The site on this target, a DUF3572 domain-containing protein from an unclassified Hyphomicrobium, posed a problem of mixed chemistry. Its helices exposed isoleucine, alanine and phenylalanine side chains among glutamates and an aspartate, so a binder had to cover a hydrophobic surface without burying charged groups that lacked a partner. The binder was a nanobody, and residues are numbered sequentially along each chain. All structures and binding changes described here came from a computational model's assessment of each variant's interface, and none was measured.

Target sequence: MCALKADRPKGLTREAAETIAIQAIGFLAEDPNRIGRFMALTGLEPDTLFAGAETAPVQVAVLDYLLSDESLLMVFSGHAALDPPAISAARALLDGAGHGGHD

Starting nanobody: QVQLVESGGGLAQAGGSLRLSCAASGRFSSYEIDAWFRQPPGKEREFVAAGSRNFVYTYYADSVKGRFTISRDNAKNTVYLQMNSLKPEDTAVYYCAALIPLGGNLPEVKKYWGQGTQVTVSS

Trial 1 combined the binder mutations Tyr31Arg and Gly103Tyr. Tyr31, in CDR1, lay against target Gln23, Gly26 and Phe27 and hydrogen-bonded to the backbone of His79, while Gly103, in CDR3, only brushed target Thr19 and Gln23. Predicted binding was reduced, and the variant could not be placed reliably on the target. Losing a flat aromatic contact or adding bulk in CDR3 could each have been responsible.

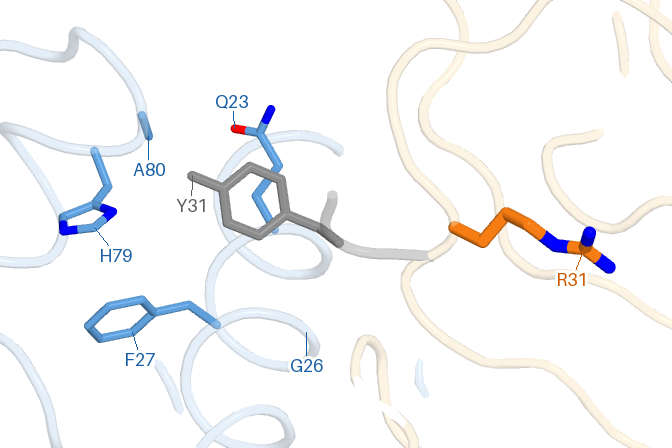
Tyr31Arg is overlaid on the earlier pose by target Gln23, Gly26, Phe27 and His79, with the old side chain gray, the new one orange and target residues blue. Throughout, dashed lines are the polar contacts of just the one model drawn; some don't hold up in repeat predictions, and the text doesn't count them.

Trial 2 made Tyr31His, Val56His and Tyr59Met in the starting design. Tyr31 had the contacts just described; in CDR2, Val56 rested on target Glu30 and Pro32, and Tyr59 on target Pro46, Asp47 and Phe50. Computed binding went down sharply. No dependable arrangement of the complex emerged, so the cause was uncertain, though replacing both tyrosines may have removed packing at opposite sides of the site.

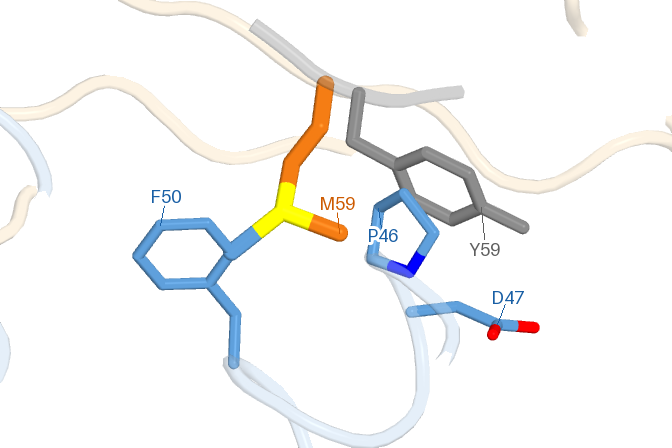
Tyr59Met is shown with target Pro46, Asp47 and Phe50.

Trial 3 introduced Ile33Leu, Ser52Met and Pro101Asn, one in each CDR. Ile33 touched target Ile25 and Phe50, Ser52 hydrogen-bonded to the backbone of target Ala29, and Pro101 sat against target Ile22 and Gln23. The set was predicted to impair binding severely and gave no trustworthy contacts. Methionine could not have supplied serine's hydroxyl bond, and asparagine may have loosened a loop that proline had restrained.

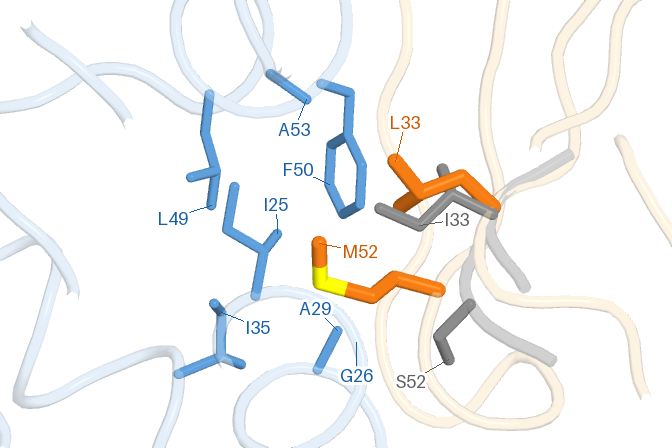
Ser52Met and Ile33Leu are overlaid on the earlier pose near target Ile25, Ala29 and Phe50.

Trial 4 tested Lys111Tyr alone, at a CDR3 position where the lysine formed a salt bridge with target Glu54. The mutation was predicted to strengthen binding, and this variant became the best design so far. Tyr111 lay against target Phe50 and Glu54, hydrogen-bonded to the Phe50 backbone, and used its own backbone to bond with Glu54. A ring able to both pack and hydrogen-bond was apparently worth more than the charge pair. The nanobody also shifted, so that binder Glu32 met target Ile22, Gln23 and Gly26 while binder Tyr31 lost its packing.

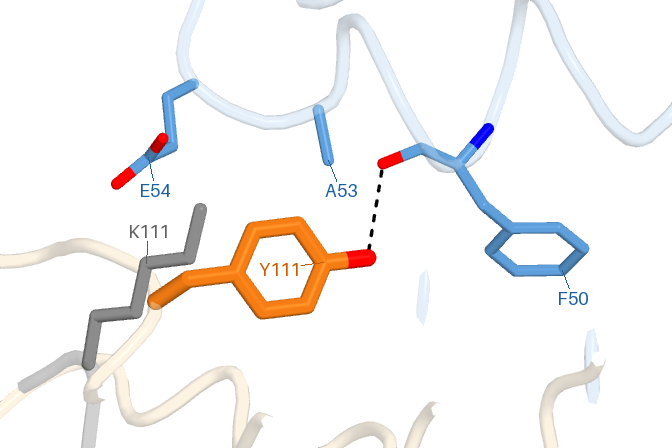
Lys111Tyr is shown with target Phe50, Ala53 and Glu54.

Trial 5 added Ile33Thr, Tyr57Arg and Leu99Ile to that design. In the shifted complex, Ile33 contacted target Phe50, Tyr57 in CDR2 covered target Glu30 and Pro32, and Leu99 in CDR3 touched target Ile22 and Ala53. Predicted binding was greatly reduced, and the nanobody's position became uncertain. More polar side chains at 33 and 57, or altered branching at 99, may have spoiled the hydrophobic fit.

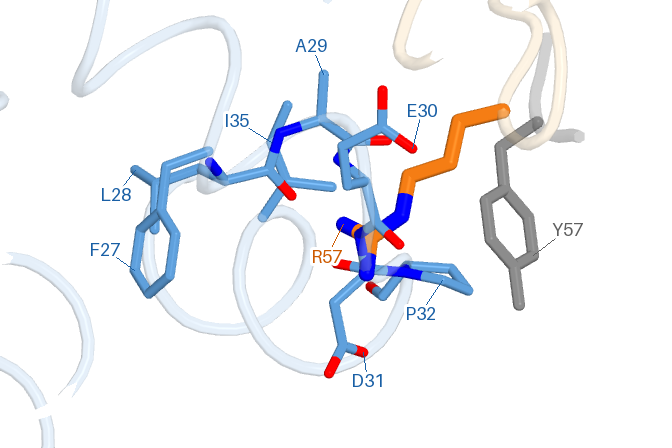
Tyr57Arg is superimposed on the earlier pose beside target Glu30, Asp31 and Pro32.

Trial 6 paired Arg53Gly with Tyr57Phe in CDR2. The backbone of Arg53 hydrogen-bonded to target Glu30, and Tyr57 leaned on that glutamate and target Pro32. Computed binding went down. Phe57 kept both partners and added target Asp31, but Gly53 only grazed Glu30. Binder Glu32 also lost its packing as binder Tyr31 returned to the target. In this background, glycine may have left the loop too mobile to hold its backbone bond.

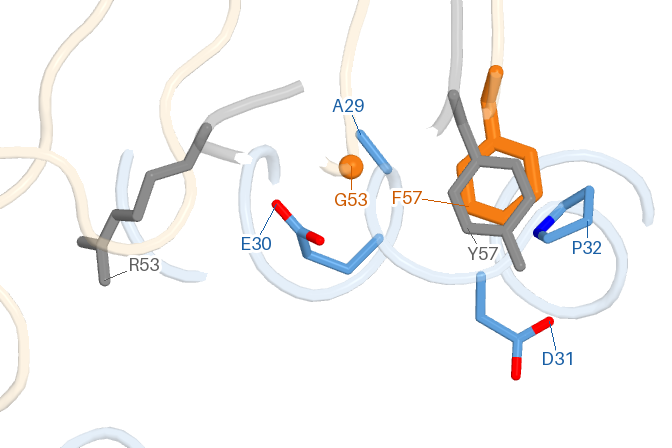
Tyr57Phe and Arg53Gly appear with target Ala29, Glu30, Asp31 and Pro32.

Trial 7 made Tyr57Pro and Val109Glu, replacing the ring over target Glu30 and Pro32 and a CDR3 valine that contacted target Glu18, Thr19 and Ile22. The pair was predicted to weaken binding. Pro57 retained the tyrosine's partners, whereas Glu109 left the valine's patch and made only marginal contact with target Glu54. Binder Ile33 gained target Gly26, but binder Glu32 lost its packing. Repulsion between the new carboxylate and target Glu18 was a plausible contributor.

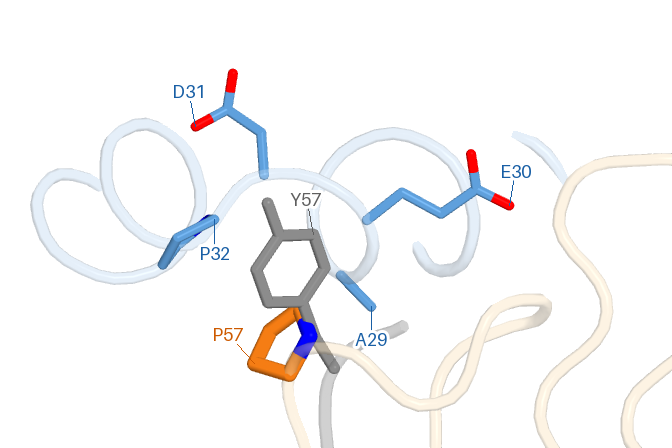
Tyr57Pro is shown beside target Ala29, Glu30, Asp31 and Pro32.

Trial 8 brought together Tyr57His, again over target Glu30 and Pro32, and Leu99Tyr, where leucine met target Ile22 and Ala53. Computed binding fell steeply, with no credible placement of the nanobody. Tyrosine may have been too large for the leucine's space, although the smaller, more polar ring at 57 could also have mattered.

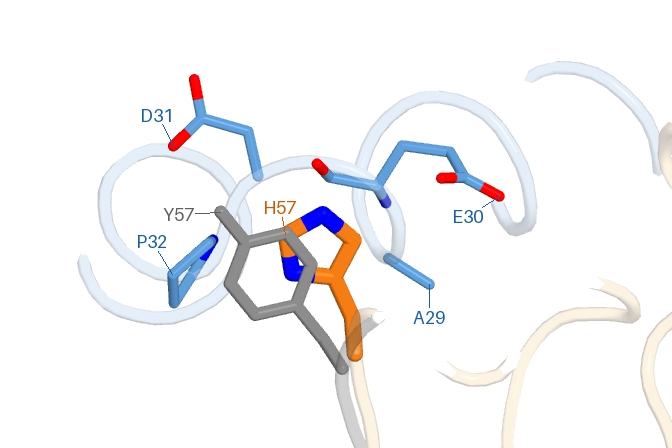
Tyr57His is overlaid on the earlier pose near target Glu30, Asp31 and Pro32.

Trial 9 comprised Ser52Gly, Leu99His and Tyr111Pro. Ser52 touched target Ala29, Leu99 touched target Ile22 and Ala53, and Tyr111 bonded to target Phe50 and Glu54. These mutations were predicted to weaken binding greatly, and their contacts could not be assigned. Proline, having neither a phenolic side chain nor a backbone NH, was unlikely to reproduce what Tyr111 did.

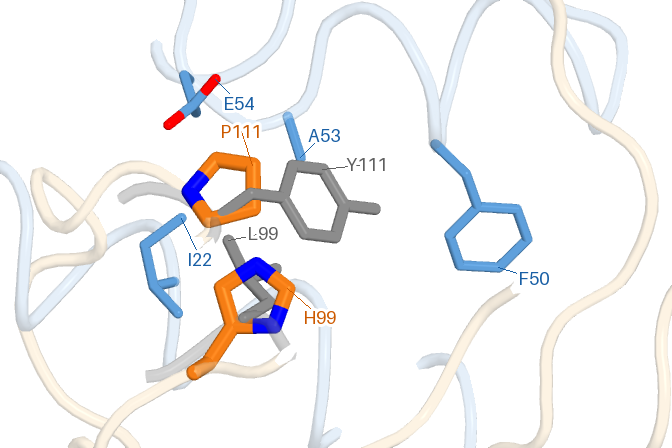
Leu99His and Tyr111Pro are superimposed on the earlier pose with target Ile22, Phe50, Ala53 and Glu54.

Trial 10 combined Arg53Gly, Tyr59Gln and Pro107Gly. Arg53 made its backbone bond to target Glu30, and Pro107 in CDR3 skimmed target Glu15. Tyr59 by now hydrogen-bonded to the backbone of target Ala29 and nestled against Ala29, Ile35 and Phe50. Predicted binding was much reduced, and the nanobody sat differently. The new residues made only glancing contacts: Gly53 with target Pro32, Gln59 with target Met39 and Pro46, and Gly107 around target Gln23. Losing the ring while loosening two loops probably undermined the earlier orientation.

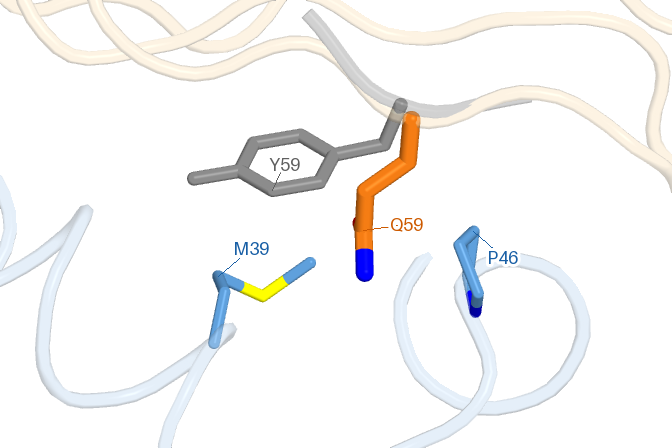
Tyr59Gln appears with target Met39 and Pro46, with the old binder overlaid on the new pose.

Trial 11 made Glu32Val and Ser52Arg. Glu32, in CDR1, lay along target Ile22, Gln23 and Gly26, and Ser52 abutted target Ala29. Binding was predicted to be badly impaired, and no reliable complex formed in the model. Arginine may not have fitted where serine approached the helix, but its effect could not be separated from the valine's.

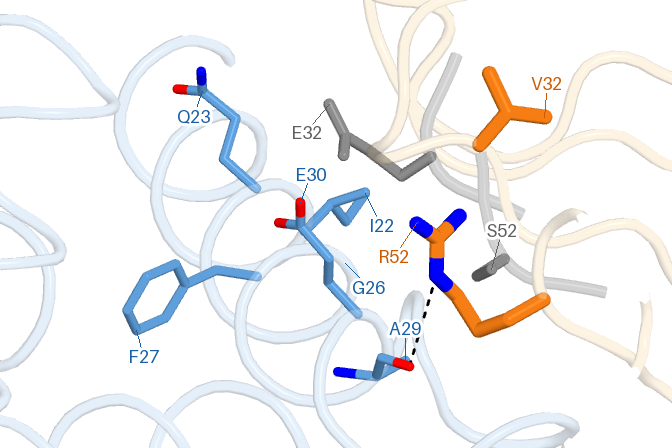
Ser52Arg and Glu32Val are shown with target Ile22, Gln23, Gly26 and Ala29.

Trial 12 introduced Glu32Gln, Asn54Ser and Val109Gly. Glu32 had those same helix contacts, Asn54 in CDR2 scarcely reached target Glu30, and Val109 rested on target Glu18, Thr19 and Ile22. Computed binding went up, and all three mutations joined Tyr111 in the best design so far. Ser54 hydrogen-bonded to target Glu30 through both backbone and side chain, and the Gly109 backbone bonded to target Thr19. Gln32 had no persistent contact, binder Tyr31 regained target Gln23, Gly26 and Phe27, and binder Lys110 lost its packing against target Glu54. Smaller residues may have let the loops approach closely enough to hydrogen-bond, though no single mutation could be credited.

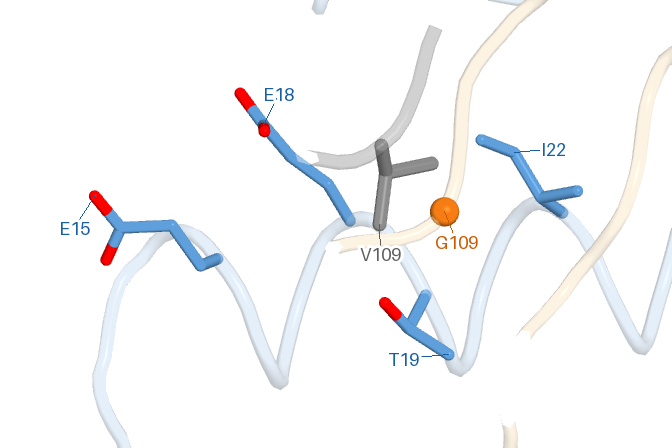
Val109Gly is shown with target Glu15, Glu18, Thr19 and Ile22.

Trial 13 applied Ser52Tyr and Pro101Leu to the updated design, in which Ser52 contacted target Ala29 and Glu30 and Pro101 contacted target Ile22 and Gln23. A large drop in computed binding followed, leaving the binding geometry unresolved. Both replacements added bulk close to the target helix and may have pushed the loops away.

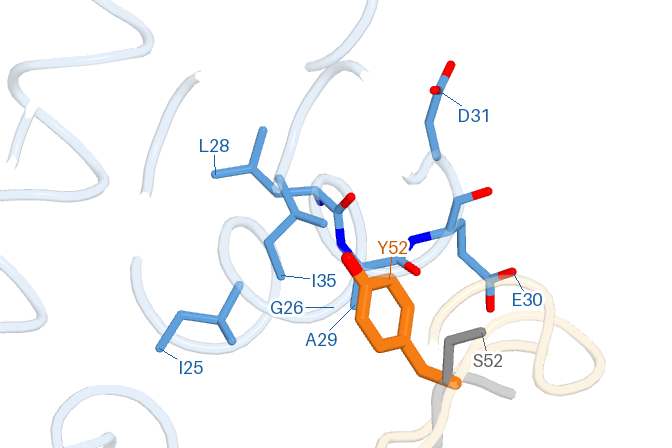
Ser52Tyr is overlaid on the earlier pose among target Ile25, Ala29, Glu30 and Ile35.

Trial 14 made Ser30Pro, Ser54Leu, Leu99Ile and Gly109Ser. Ser30 in CDR1 lightly touched target Glu30, to which Ser54 hydrogen-bonded; Leu99 met target Ile22 and Ala53, and Gly109 bonded to target Thr19. The combination was predicted to impair binding heavily and yielded no dependable structure. Leucine at 54 lacked the hydroxyl that had engaged the glutamate, one likely cost among several.

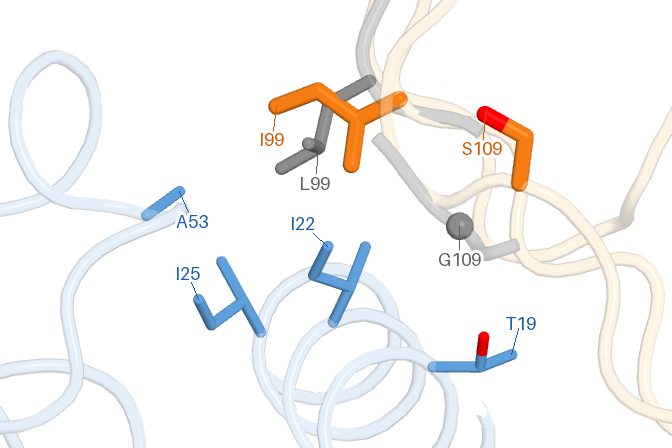
Leu99Ile and Gly109Ser appear with target Thr19, Ile22, Ile25 and Ala53.

Trial 15 repeated Arg53Gly and Tyr57Phe on the best design so far. Here Arg53 bonded through its backbone to target Glu30, and Tyr57 touched only target Pro32. Predicted binding was improved, and both mutations were carried forward. Gly53 kept the backbone bond, while Phe57 covered target Glu30 as well as Pro32. Because the same pair had lowered computed binding in trial 6, its value depended on the mutations from trial 12. Possibly the neighboring binder Ser54 now held the loop in place, making glycine tolerable.

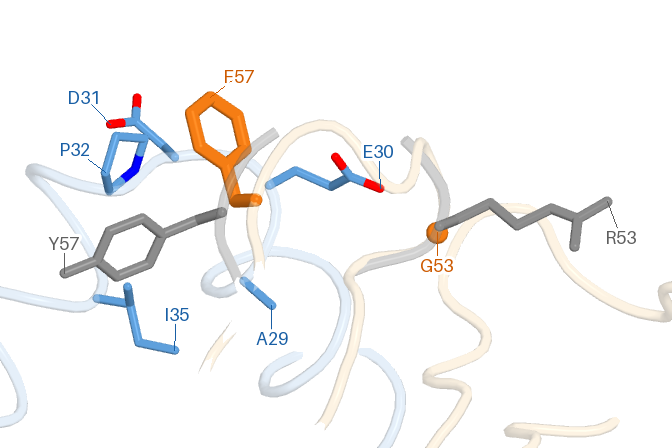
Tyr57Phe and Arg53Gly are shown with target Ala29, Glu30, Pro32 and Ile35.

Trial 16 combined Tyr31Ile, Val56Arg, Glu108Arg and Lys110Arg. Tyr31 lay on target Gln23, Gly26, Phe27 and His79, and Val56 no longer had a stable partner. In CDR3, Glu108 touched target Glu15 and sat near the like charge of Glu18, while Lys110 brushed target Ile22 and Glu54. The set was predicted to improve binding and was retained. Arg108 formed a salt bridge with target Glu18; Ile31 and Arg56 made no lasting contact, and Arg110 stayed peripheral. Binder Gln32 gained target Gln23, binder Tyr111 gained target Ala53, and binder Pro101 exchanged target Gln23 for Thr19. Binder Ile33 lost target Gly26, and Gly109 its bond to target Thr19. Turning repulsion into attraction at 108 was the most plausible explanation, though that mutation was never tested alone.

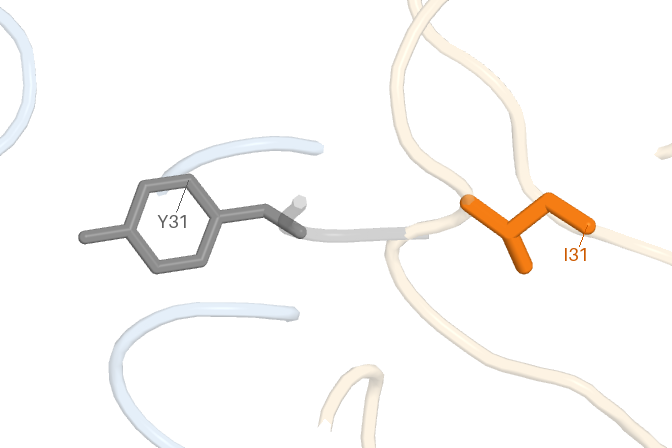
Tyr31Ile is shown with the old binder overlaid on the new pose and no target residue near enough to draw.

Trial 17 made Phe57Tyr, Tyr59Arg, Leu99Asn and Tyr111Trp. Phe57 covered target Glu30 and Pro32, Leu99 touched target Ile22 and Ala53, and Tyr59 and Tyr111 bonded to the backbones of target Ala29 and Phe50, respectively. Computed binding dropped markedly, and the nanobody had no well-defined position. Removing both tyrosine hydroxyls while making position 99 polar probably disrupted several anchors together.

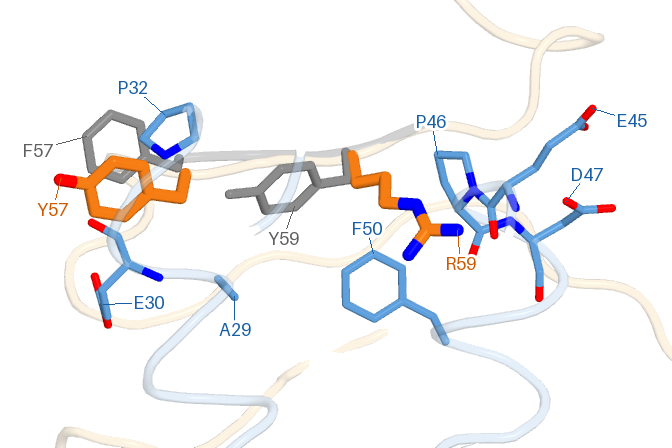
Tyr59Arg and Phe57Tyr are superimposed on the earlier pose near target Ala29, Glu30, Pro32 and Phe50.

The best design overall came from trial 16, and its predicted binding was far stronger than that of the starting nanobody. It carried Tyr31Ile, Glu32Gln, Arg53Gly, Asn54Ser, Val56Arg, Tyr57Phe, Glu108Arg, Val109Gly, Lys110Arg and Lys111Tyr.

Final nanobody: QVQLVESGGGLAQAGGSLRLSCAASGRFSSIQIDAWFRQPPGKEREFVAAGSGSFRFTYYADSVKGRFTISRDNAKNTVYLQMNSLKPEDTAVYYCAALIPLGGNLPRGRYYWGQGTQVTVSS

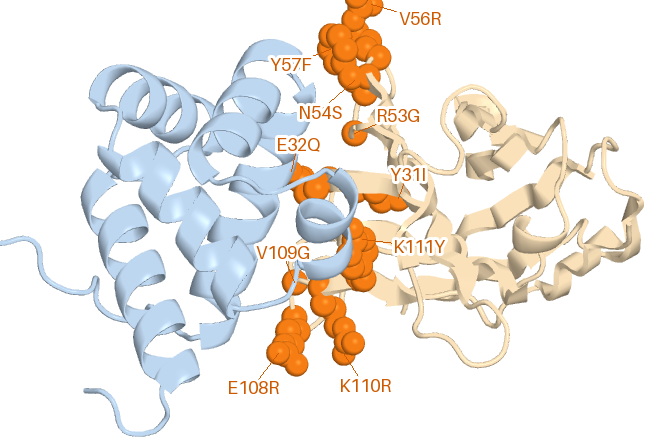
The whole final complex is shown with the target pale blue, the binder pale orange and side chains that differ from the start as orange spheres.

The predictions favored a hydrophobic center held by hydrogen-bonding tyrosines. Binder Ile33, Phe47, Ala50 and Tyr59 gathered around target Phe50, binder Leu99 and Pro101 covered target Ile22, and binder Tyr59 and Tyr111 bonded to the target backbone. Only Tyr111 had its benefit isolated. At the acidic edges, the predictions favored small residues at binder positions 52 to 54, offering hydroxyl and backbone bonds to target Glu30, along with phenylalanine at 57 over target Pro32 and arginine at 108 opposite target Glu18. Glycine at 53 was favored only once Ser54 and its companion mutations were present, while the ring at binder position 31 was ultimately dispensable.

The predictions disfavored designs with acidic binder residues near target Glu18, bulky residues or glycine at 52, or any tested replacement of binder Ile33, Tyr59, Leu99, Pro101 or Tyr111. Those changes always came in combinations, so they marked positions to treat cautiously without showing that each was indispensable.